Researcher: The target is a DUF2493 domain-containing protein from Methylobacterium.

Target sequence: MIIAVTGGRTFSERRLAFRSLDEVDVVLGGICGLVEGGASGLDTFAREWAVERGVPFETMPADWRRWGKAMAGRARNQDMLRRWRPFALVAFEGNEGTADMVERAGLARIPVIHATANGLVMPASLQ

Starting binder sequence: MTASERRERIEADERILEFVQHLLERAEEHGPSSEHGQVFTDALVRRLKRLQRKYKRRLREARAR

In silico complex, binder last:
């Protein structure tokens, strides 16, 4: 399965990110590709997880020069879902950028798995 | 399996194959990736080639029906 991830730029719980992605890997029957946005925080931990687990990944950074500060994250989020149409979005704790990505996944009918300190919240479409 | 479910599975497998082939193309053109931090080690390239074979086979079988 190809997954995308989203979460805060100040997300600091590296062990939680790794445990959560390991659990997603089991639940989905194998992650064969990961897409992340190249930001600090969760994106960095997801990329590190992919390197350590030998999972291929694609980084899609926001294009601030083209879109400016206000829109670059939103444009990148849309492009990521359109380009790769991941099997699921794994959403960690974050801010308005994370909420934007979750909303876009919903509109695109891409299942959202919420990764919390207490485990995964699986959507009905994946159960 | 319905025809709609089969089409959705085919489309999902096509997305995976496209992702894998995109990364294999980058590995051939650039060696270790200088963009976004990915290193195309021999182990990673072998995994990508296994995935490519798997999804090519899955698509052949699904389309043959």
């Amino acid at each position: 399965m190809i997954i995308a991830v989203t979460g805060g730029r100040t997300f600091s719980e590296r062990r939680l990110a790794f445990r959560s992605l390991d659990e997603v890997d089991v639940v989905l029957g194998g992650i064969c590709g990961l897409v992340e946005g190249g930001a600090s925080g969760l994106d960095t931990f997801a990329r590190e997880w992919a390197v350590e687990r030998g999972v291929p990944f694609e980084t899609m950074p926001a294009d601030w020069r083209r879109w400016g500060k206000a829109m670059a994250g939103r444009a990148r989020n849309q492009d990521m879902l359109r380009r790769w149409r991941p099997f699921a979005l794994v959403a960690f704790e974050g801010n308005e950028g994370t909420a934007d990505m979750v909303e876009r996944a919903g509109l695109a009918r891409i299942p959202v798995i919420h990764a919390t300190a207490n485990g995964l919240v699986m959507p009905a479409s994946l159960q | 399996m319905t025809a709609s479910e089969r089409r959705e599975r085919i489309e999902a497998d096509e997305r995976i194959l496209e992702f894998v082939q995109h990364l294999l193309e980058r590995a051939e053109e650039h060696g270790p990736s200088s963009e976004h931090g990915q290193v195309f080690t021999d182990a990673l390239v072998r995994r990508l080639k296994r995935l490519q074979r798997k999804y090519k086979r899955r698509l052949r079988e699904a389309r043959a029906r």

Modeller: Every structure and outcome here is a computed prediction, and none has been confirmed by experiment.

Researcher: What do L23Q and R26K in the binder's first helix do, together with L51M in its second?

Modeller: Predicted affinity increases, and this design becomes the template. Q23 still rests against the target's P56, as leucine did, but its amide adds a hydrogen bond to the target's E58. K26 preserves arginine's salt bridge to E58, and M51 preserves the contact with the target's C32. The new hydrogen bond is a plausible source of the gain, though the substitutions are not tested separately.

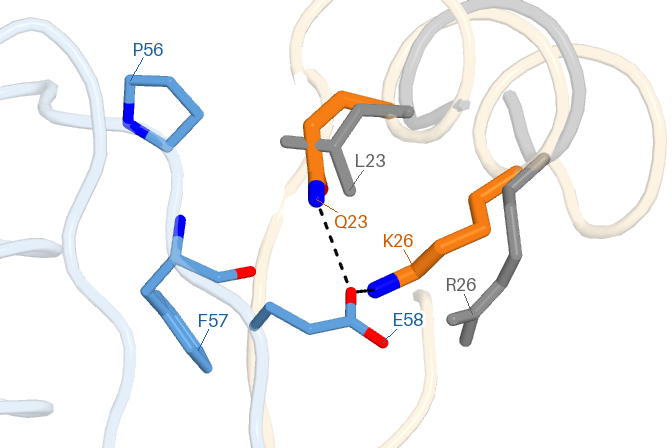
L23Q and R26K near target P56, F57 and E58, with old side chains gray, new ones orange and target residues blue. Here and below, any dashes link polar atoms that lie close in one sampled model; the description keeps to bonds found in a majority of the models.

Researcher: Next come E18D in the first helix, H36Y in a loop and L44A in the second helix.

Modeller: Predicted affinity is essentially unchanged, so the template stays. The shorter D18 still pairs with the target's R83. Y36 keeps histidine's contact with target T59 and also reaches target R47, packing against it and making a backbone hydrogen bond. However, both A44 and Q23 lose touch with target P56, so gains and losses may cancel.

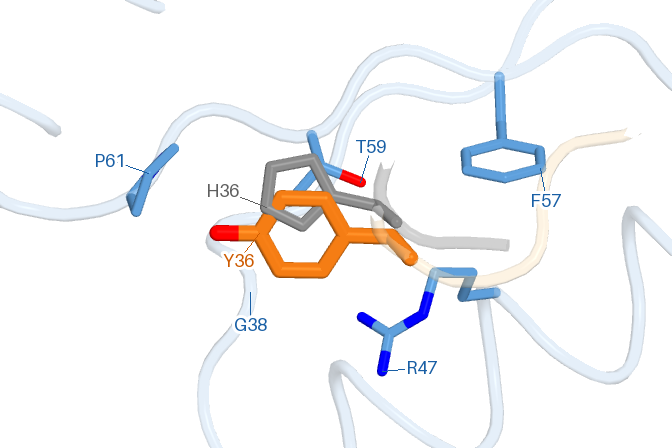
H36Y beside target R47, F57 and T59.

Researcher: What if H36Y and L44A come with F19L, in the first helix?

Modeller: Predicted affinity decreases sharply. The binder's F19 sits among target I2, G33, P56, F57, E58 and W84. Leucine touches the same residues, but the binder shifts: Q23 and K26 lose their bonds to E58, Y36 has no stable partner and A44 only grazes the target. Since H36Y and L44A were tolerated alongside E18D, suspicion falls on losing the broad aromatic ring.

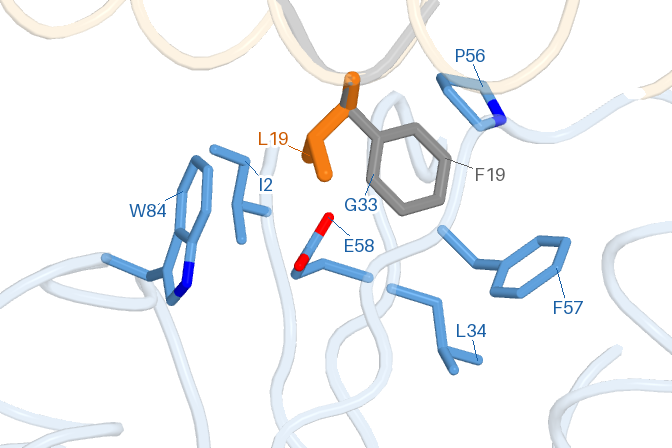
F19L among target I2, G33, E58 and W84, with the old binder laid onto the new pose.

Researcher: How about R15H and K26R in the first helix, with R47M in the second?

Modeller: These are predicted to impair binding severely, and no reliable pose emerges. In the template, the binder's R15 lies against target R85 despite their like charges, K26 pairs with E58, and the binder's R47 hydrogen-bonds to the backbone of target I31 and G54. Methionine's side chain cannot donate those bonds, which may matter, but the blame cannot be assigned.

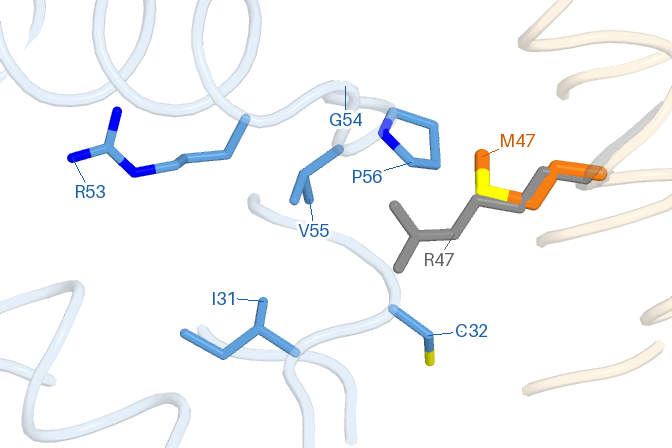
R47M near target I31 and G54, with the variant laid onto the template's pose.

Researcher: And E18F, F19L and R47H on the binder?

Modeller: Predicted affinity falls steeply, with no dependable placement on the target. E18F removes the acid that pairs with target R83, F19L takes away the central ring, and histidine has less reach than arginine toward the target backbone. Any of these could contribute.

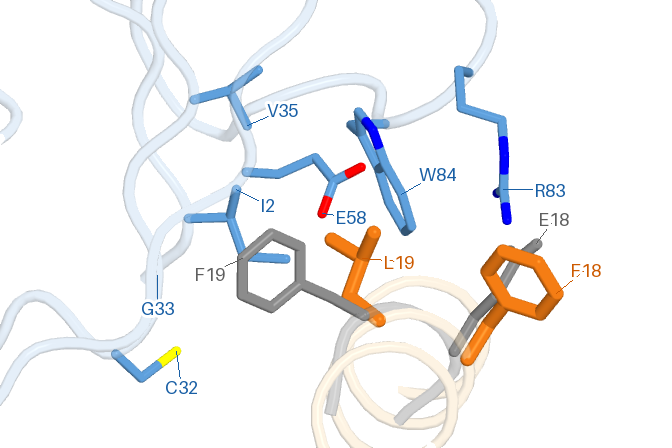
F19L and E18F near target I2, R83 and W84, with the variant laid onto the template's pose.

Researcher: What about E18H and F19D, plus Q38K in the binder's strand?

Modeller: A large decrease in predicted affinity, and the complex is left uncertain. The template's Q38 lies against target F57 and hydrogen-bonds to its backbone. Besides changing that residue, this round removes the acid facing R83 and puts a negative charge in a largely nonpolar site near target E58, which is probably costly.

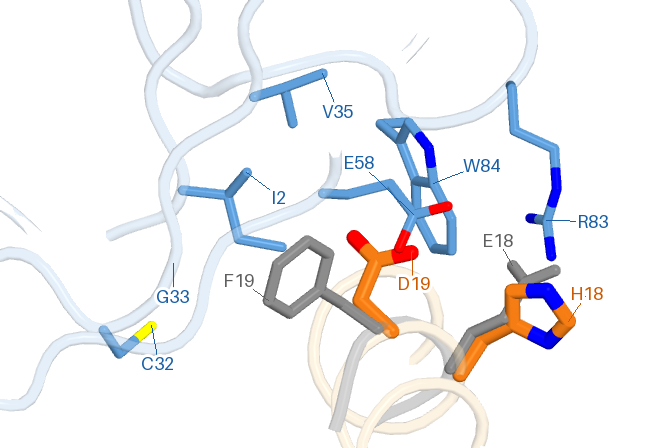
F19D and E18H near target I2, E58 and R83, with the variant laid onto the template's pose.

Researcher: Suppose the substitutions are F19P, K26M and H36Y.

Modeller: They are predicted to impair binding greatly, leaving no trustworthy pose. Proline tends to disrupt a helix and cannot cover the surface phenylalanine does, while methionine has no charge to offer target E58. H36Y, tolerated earlier, is a less likely cause.

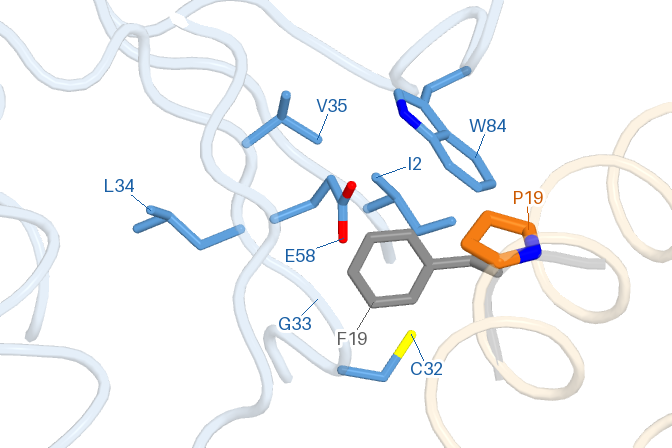
F19P near target I2, G33 and W84, with the variant laid onto the template's pose.

Researcher: What happens with F19V, L44F and R47M?

Modeller: Predicted affinity drops a long way, and the binder's position is unresolved. Valine is hydrophobic, but small and less suited to helices. The other substitutions put a bulkier group where leucine meets target P56 and remove arginine's hydrogen bonds to the target backbone, so both helices are altered at once.

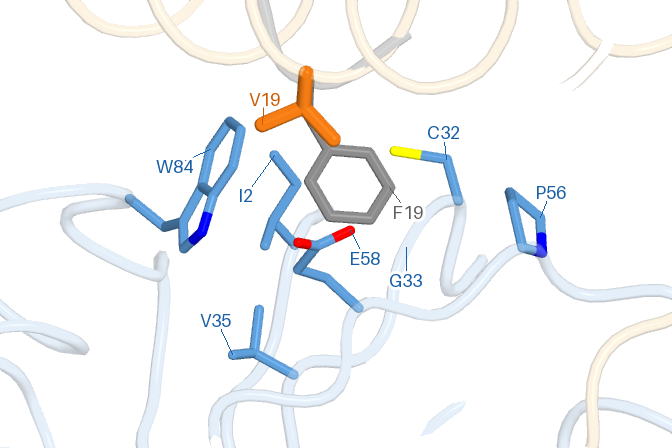
F19V near target I2, P56 and W84, with the variant laid onto the template's pose.

Researcher: And E18D with F19R and Q38N?

Modeller: This combination is predicted to impair binding heavily, without a credible pose. D18 kept its salt bridge earlier, which points toward the other substitutions. Arginine brings a charge into phenylalanine's mostly nonpolar site, and asparagine may be too short to reach the backbone of target F57.

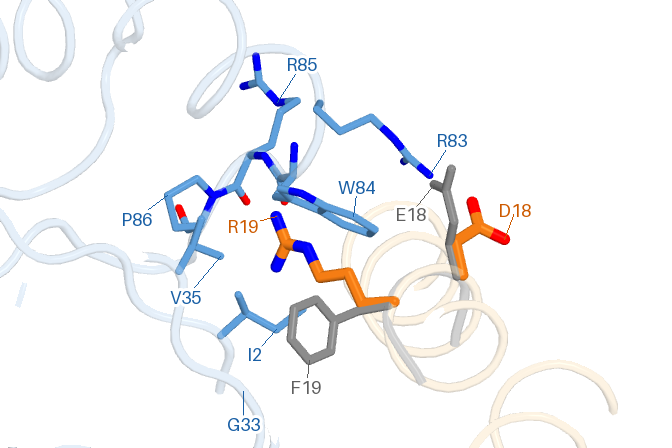
F19R and E18D near target I2, R83 and W84, with the variant laid onto the template's pose.

Researcher: How do E18K, F19M and K26R fare?

Modeller: Predicted affinity decreases greatly, again with no reliable complex. Lysine puts a positive charge opposite target R83, and flexible methionine lacks phenylalanine's flat face. Arginine at binder position 26 paired with E58 in the starting design, so it seems the mildest change.

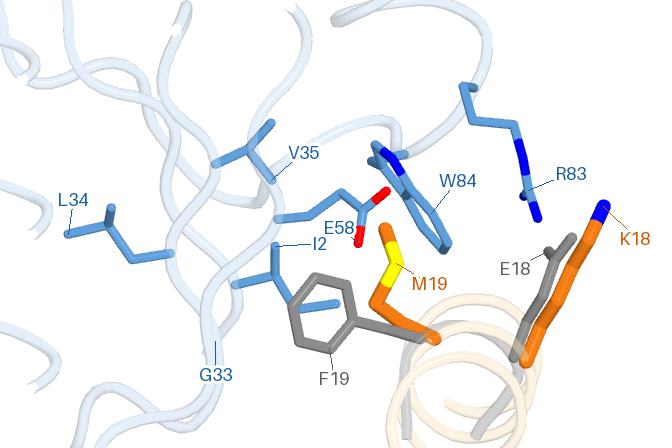
F19M and E18K near target I2, R83 and W84, with the variant laid onto the template's pose.

Researcher: What about I16V in the first helix, with Q38L and R47K?

Modeller: Predicted affinity holds about level, and the template is kept. V16 touches target I2 and C32, just as isoleucine does. L38 gives up the contacts with target F57, K47 bonds to the backbone of G54 but no longer I31, and Q23 slips off P56. These lost contacts appear dispensable in this combination.

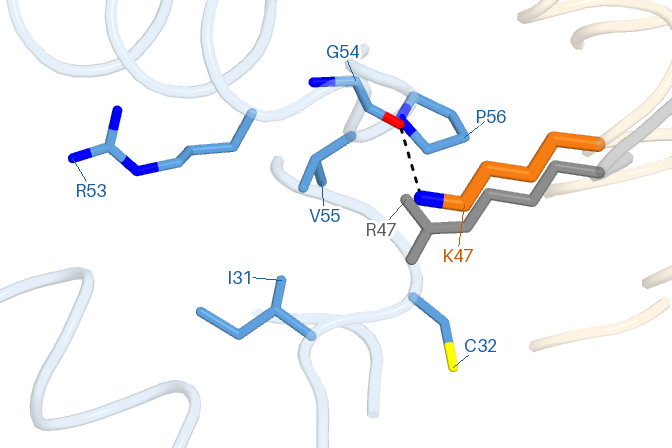
R47K beside target I31 and G54.

Researcher: Next are E18L and K26E, with L48I in the second helix.

Modeller: Binding is predicted to be greatly impaired. L18 loses the salt bridge to target R83 and only brushes W84. E26 carries the same charge as target E58 and finds no lasting partner. I48 still meets P56 as leucine did. New contacts with target F57 and G54 apparently cannot make up for the missing salt bridges.

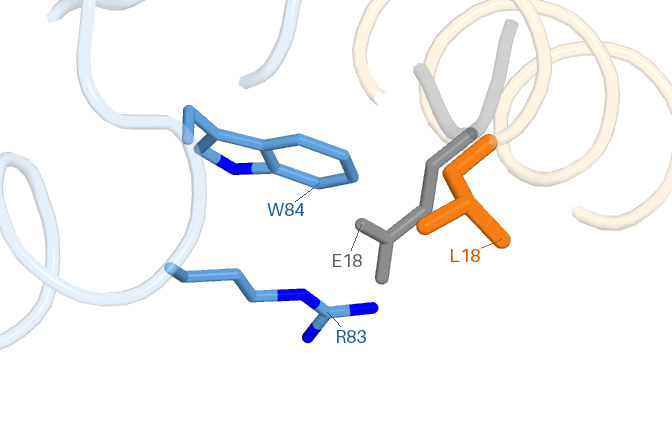
E18L beside target R83 and W84.

Researcher: And I16T, H36T and Q38L?

Modeller: Predicted affinity decreases, though less drastically. The more polar T16 hardly reaches target I2 and C32, T36 loses target T59, and L38 touches F57 without glutamine's hydrogen bond. Q38L also appeared in a neutral round, so the thinner packing at binder positions 16 and 36 is the likelier cause.

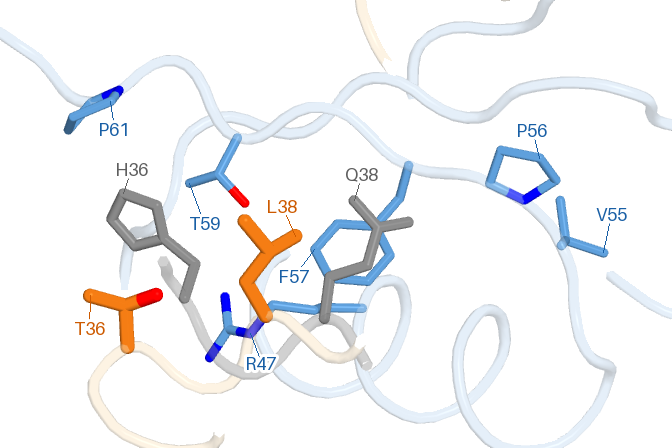
H36T and Q38L near target F57 and T59.

Researcher: What do R15Q, F19Y and L44A do?

Modeller: They are predicted to impair binding severely, and no pose can be trusted. Tyrosine keeps the ring but adds a hydroxyl to a closely surrounded site. The shorter side chains at binder positions 15 and 44 may also give up packing against target R85 and P56.

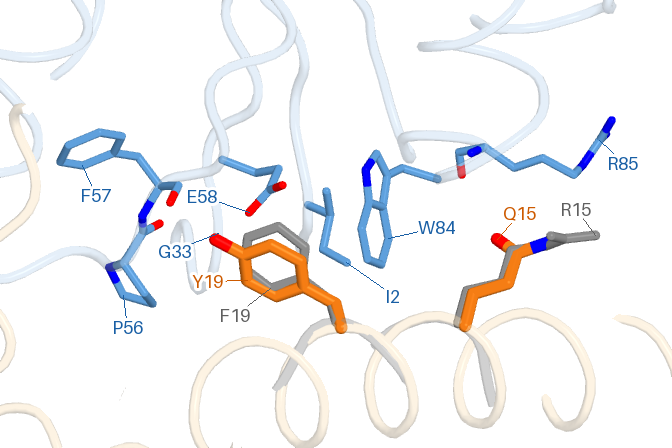
F19Y and R15Q near target E58, W84 and R85, with the variant laid onto the template's pose.

Researcher: How about F19P, K26I and M51V?

Modeller: Predicted affinity is far lower, with no convincing arrangement of the chains. Proline again threatens the first helix, isoleucine cannot pair with target E58, and valine has less reach than methionine toward target C32. Their separate effects are unknown.

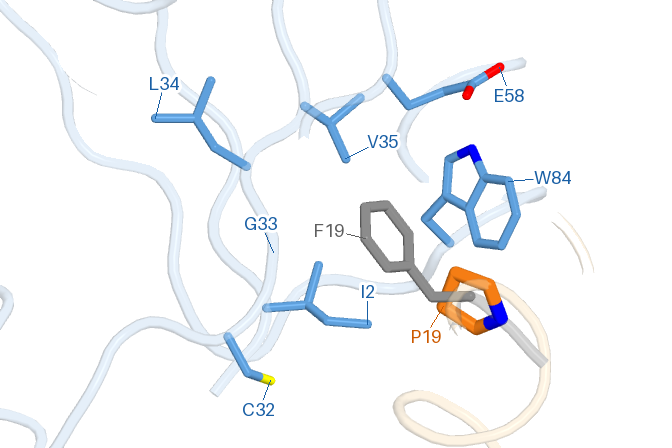
F19P near target I2, C32 and W84, with the variant laid onto the template's pose.

Researcher: What if F19Y and L44A come with E18K?

Modeller: Predicted affinity clearly decreases, though less than when R15Q accompanied them. Y19 keeps most of phenylalanine's contacts and hydrogen-bonds to target E58, but loses F57. Meanwhile the binder's H22 and K26 lose their bonds to E58, so tyrosine may be displacing them. K18 has no steady partner, and A44 touches target G54 instead of P56. A new salt bridge from the binder's R47 to target D25 evidently does not compensate.

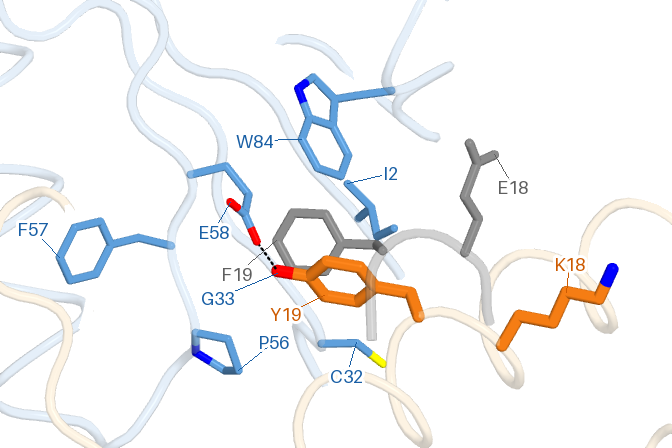
F19Y and E18K near target F57, E58 and W84.

Researcher: And R15L, E18Q and K26M?

Modeller: These are predicted to impair binding by a wide margin. L15 still lies against target R85, now without charge repulsion, but Q18 scarcely touches R83 and M26 loses E58. With F19 retained, this suggests that the ring is not enough and the flanking salt bridges matter too.

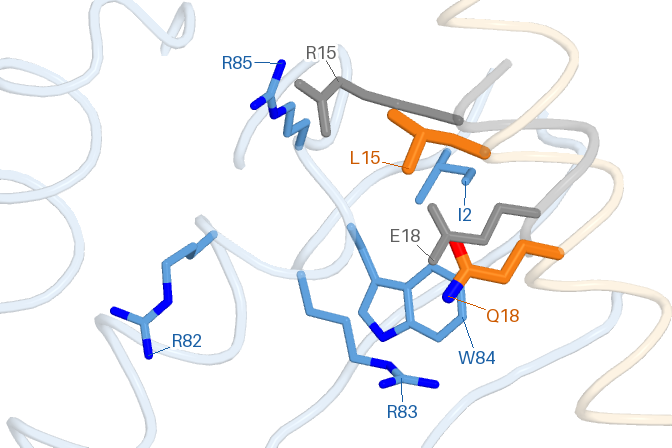
R15L and E18Q near target R83, W84 and R85.

Researcher: What about E18D and H36Y, with T41D in a binder loop?

Modeller: They are predicted to improve binding, and this becomes the template. D18 holds the salt bridge to target R83. Y36 spreads across target R47, F57 and T59, where histidine touched only T59, and K26 gains a hydrogen bond to the F57 backbone. Neither threonine nor aspartate at binder position 41 makes steady target contact. E18D and H36Y were neutral alongside L44A, so keeping L44 may let them pay off, or D41 may help indirectly.

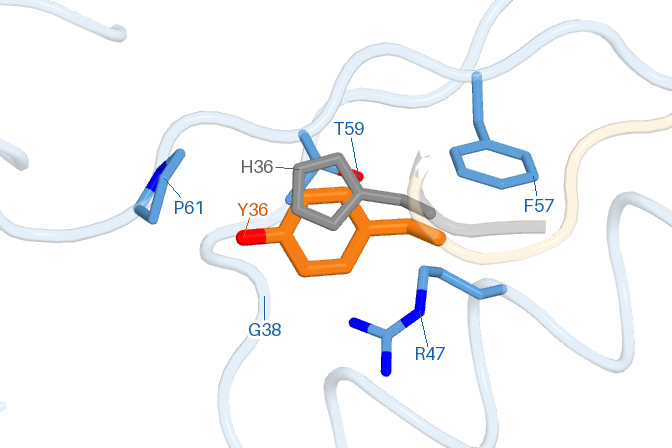
H36Y beside target R47, F57 and T59.

Researcher: On that template, what do R15Q, F19L and K26L do?

Modeller: Predicted affinity decreases dramatically, and no reliable pose remains. The template's R15 packs against target R85 and hydrogen-bonds to its backbone, while K26 engages both F57 and E58. Leucine can make neither of lysine's bonds, and the central ring is gone as well.

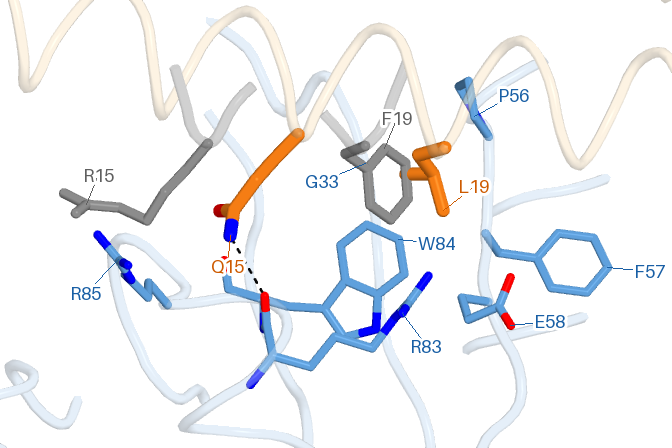
F19L and R15Q near target E58, W84 and R85.

Researcher: Which design is best overall, and what does this target want from a binder?

Modeller: The best carries L23Q, R26K and L51M, followed by E18D, H36Y and T41D. Its predicted affinity is far above the starting design's, and its interface is modelled with confidence.

Final binder sequence: MTASERRERIEADERILDFVQHQLEKAEEHGPSSEYGQVFDDALVRRLKRMQRKYKRRLREARAR

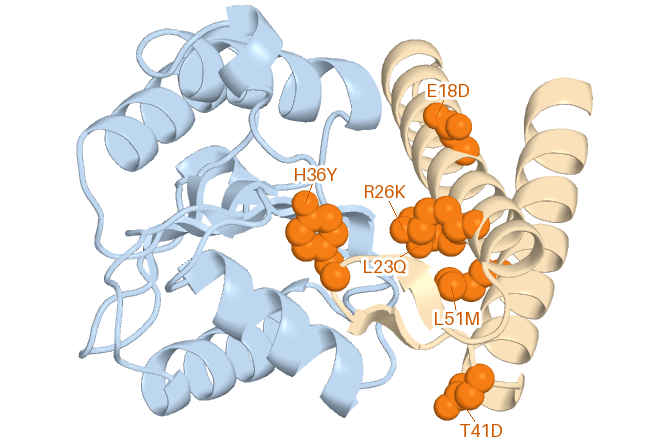
The final complex, with the target pale blue, the binder pale orange and side chains that differ from the start as orange spheres.

The predictions favor phenylalanine at binder position 19, set among target I2, G33, P56, F57, E58 and W84. Around it, they favor an acid at 18 for target R83, and H22, Q23 and K26 as partners for target E58. They also favor hydrophobic side chains at 16 and 51 against C32, leucines at 44 and 48 against P56, and tyrosine at 36 across target R47, F57 and T59.

The best design keeps the binder's R15, Q38 and R47 for hydrogen bonds to the target backbone, although leucine at 38 and lysine at 47 are tolerated together. The predictions disfavor replacing F19, even with tyrosine, and neutralizing or reversing the charges at 18 and 26. Because substitutions always come in groups, these preferences are inferred from patterns across rounds.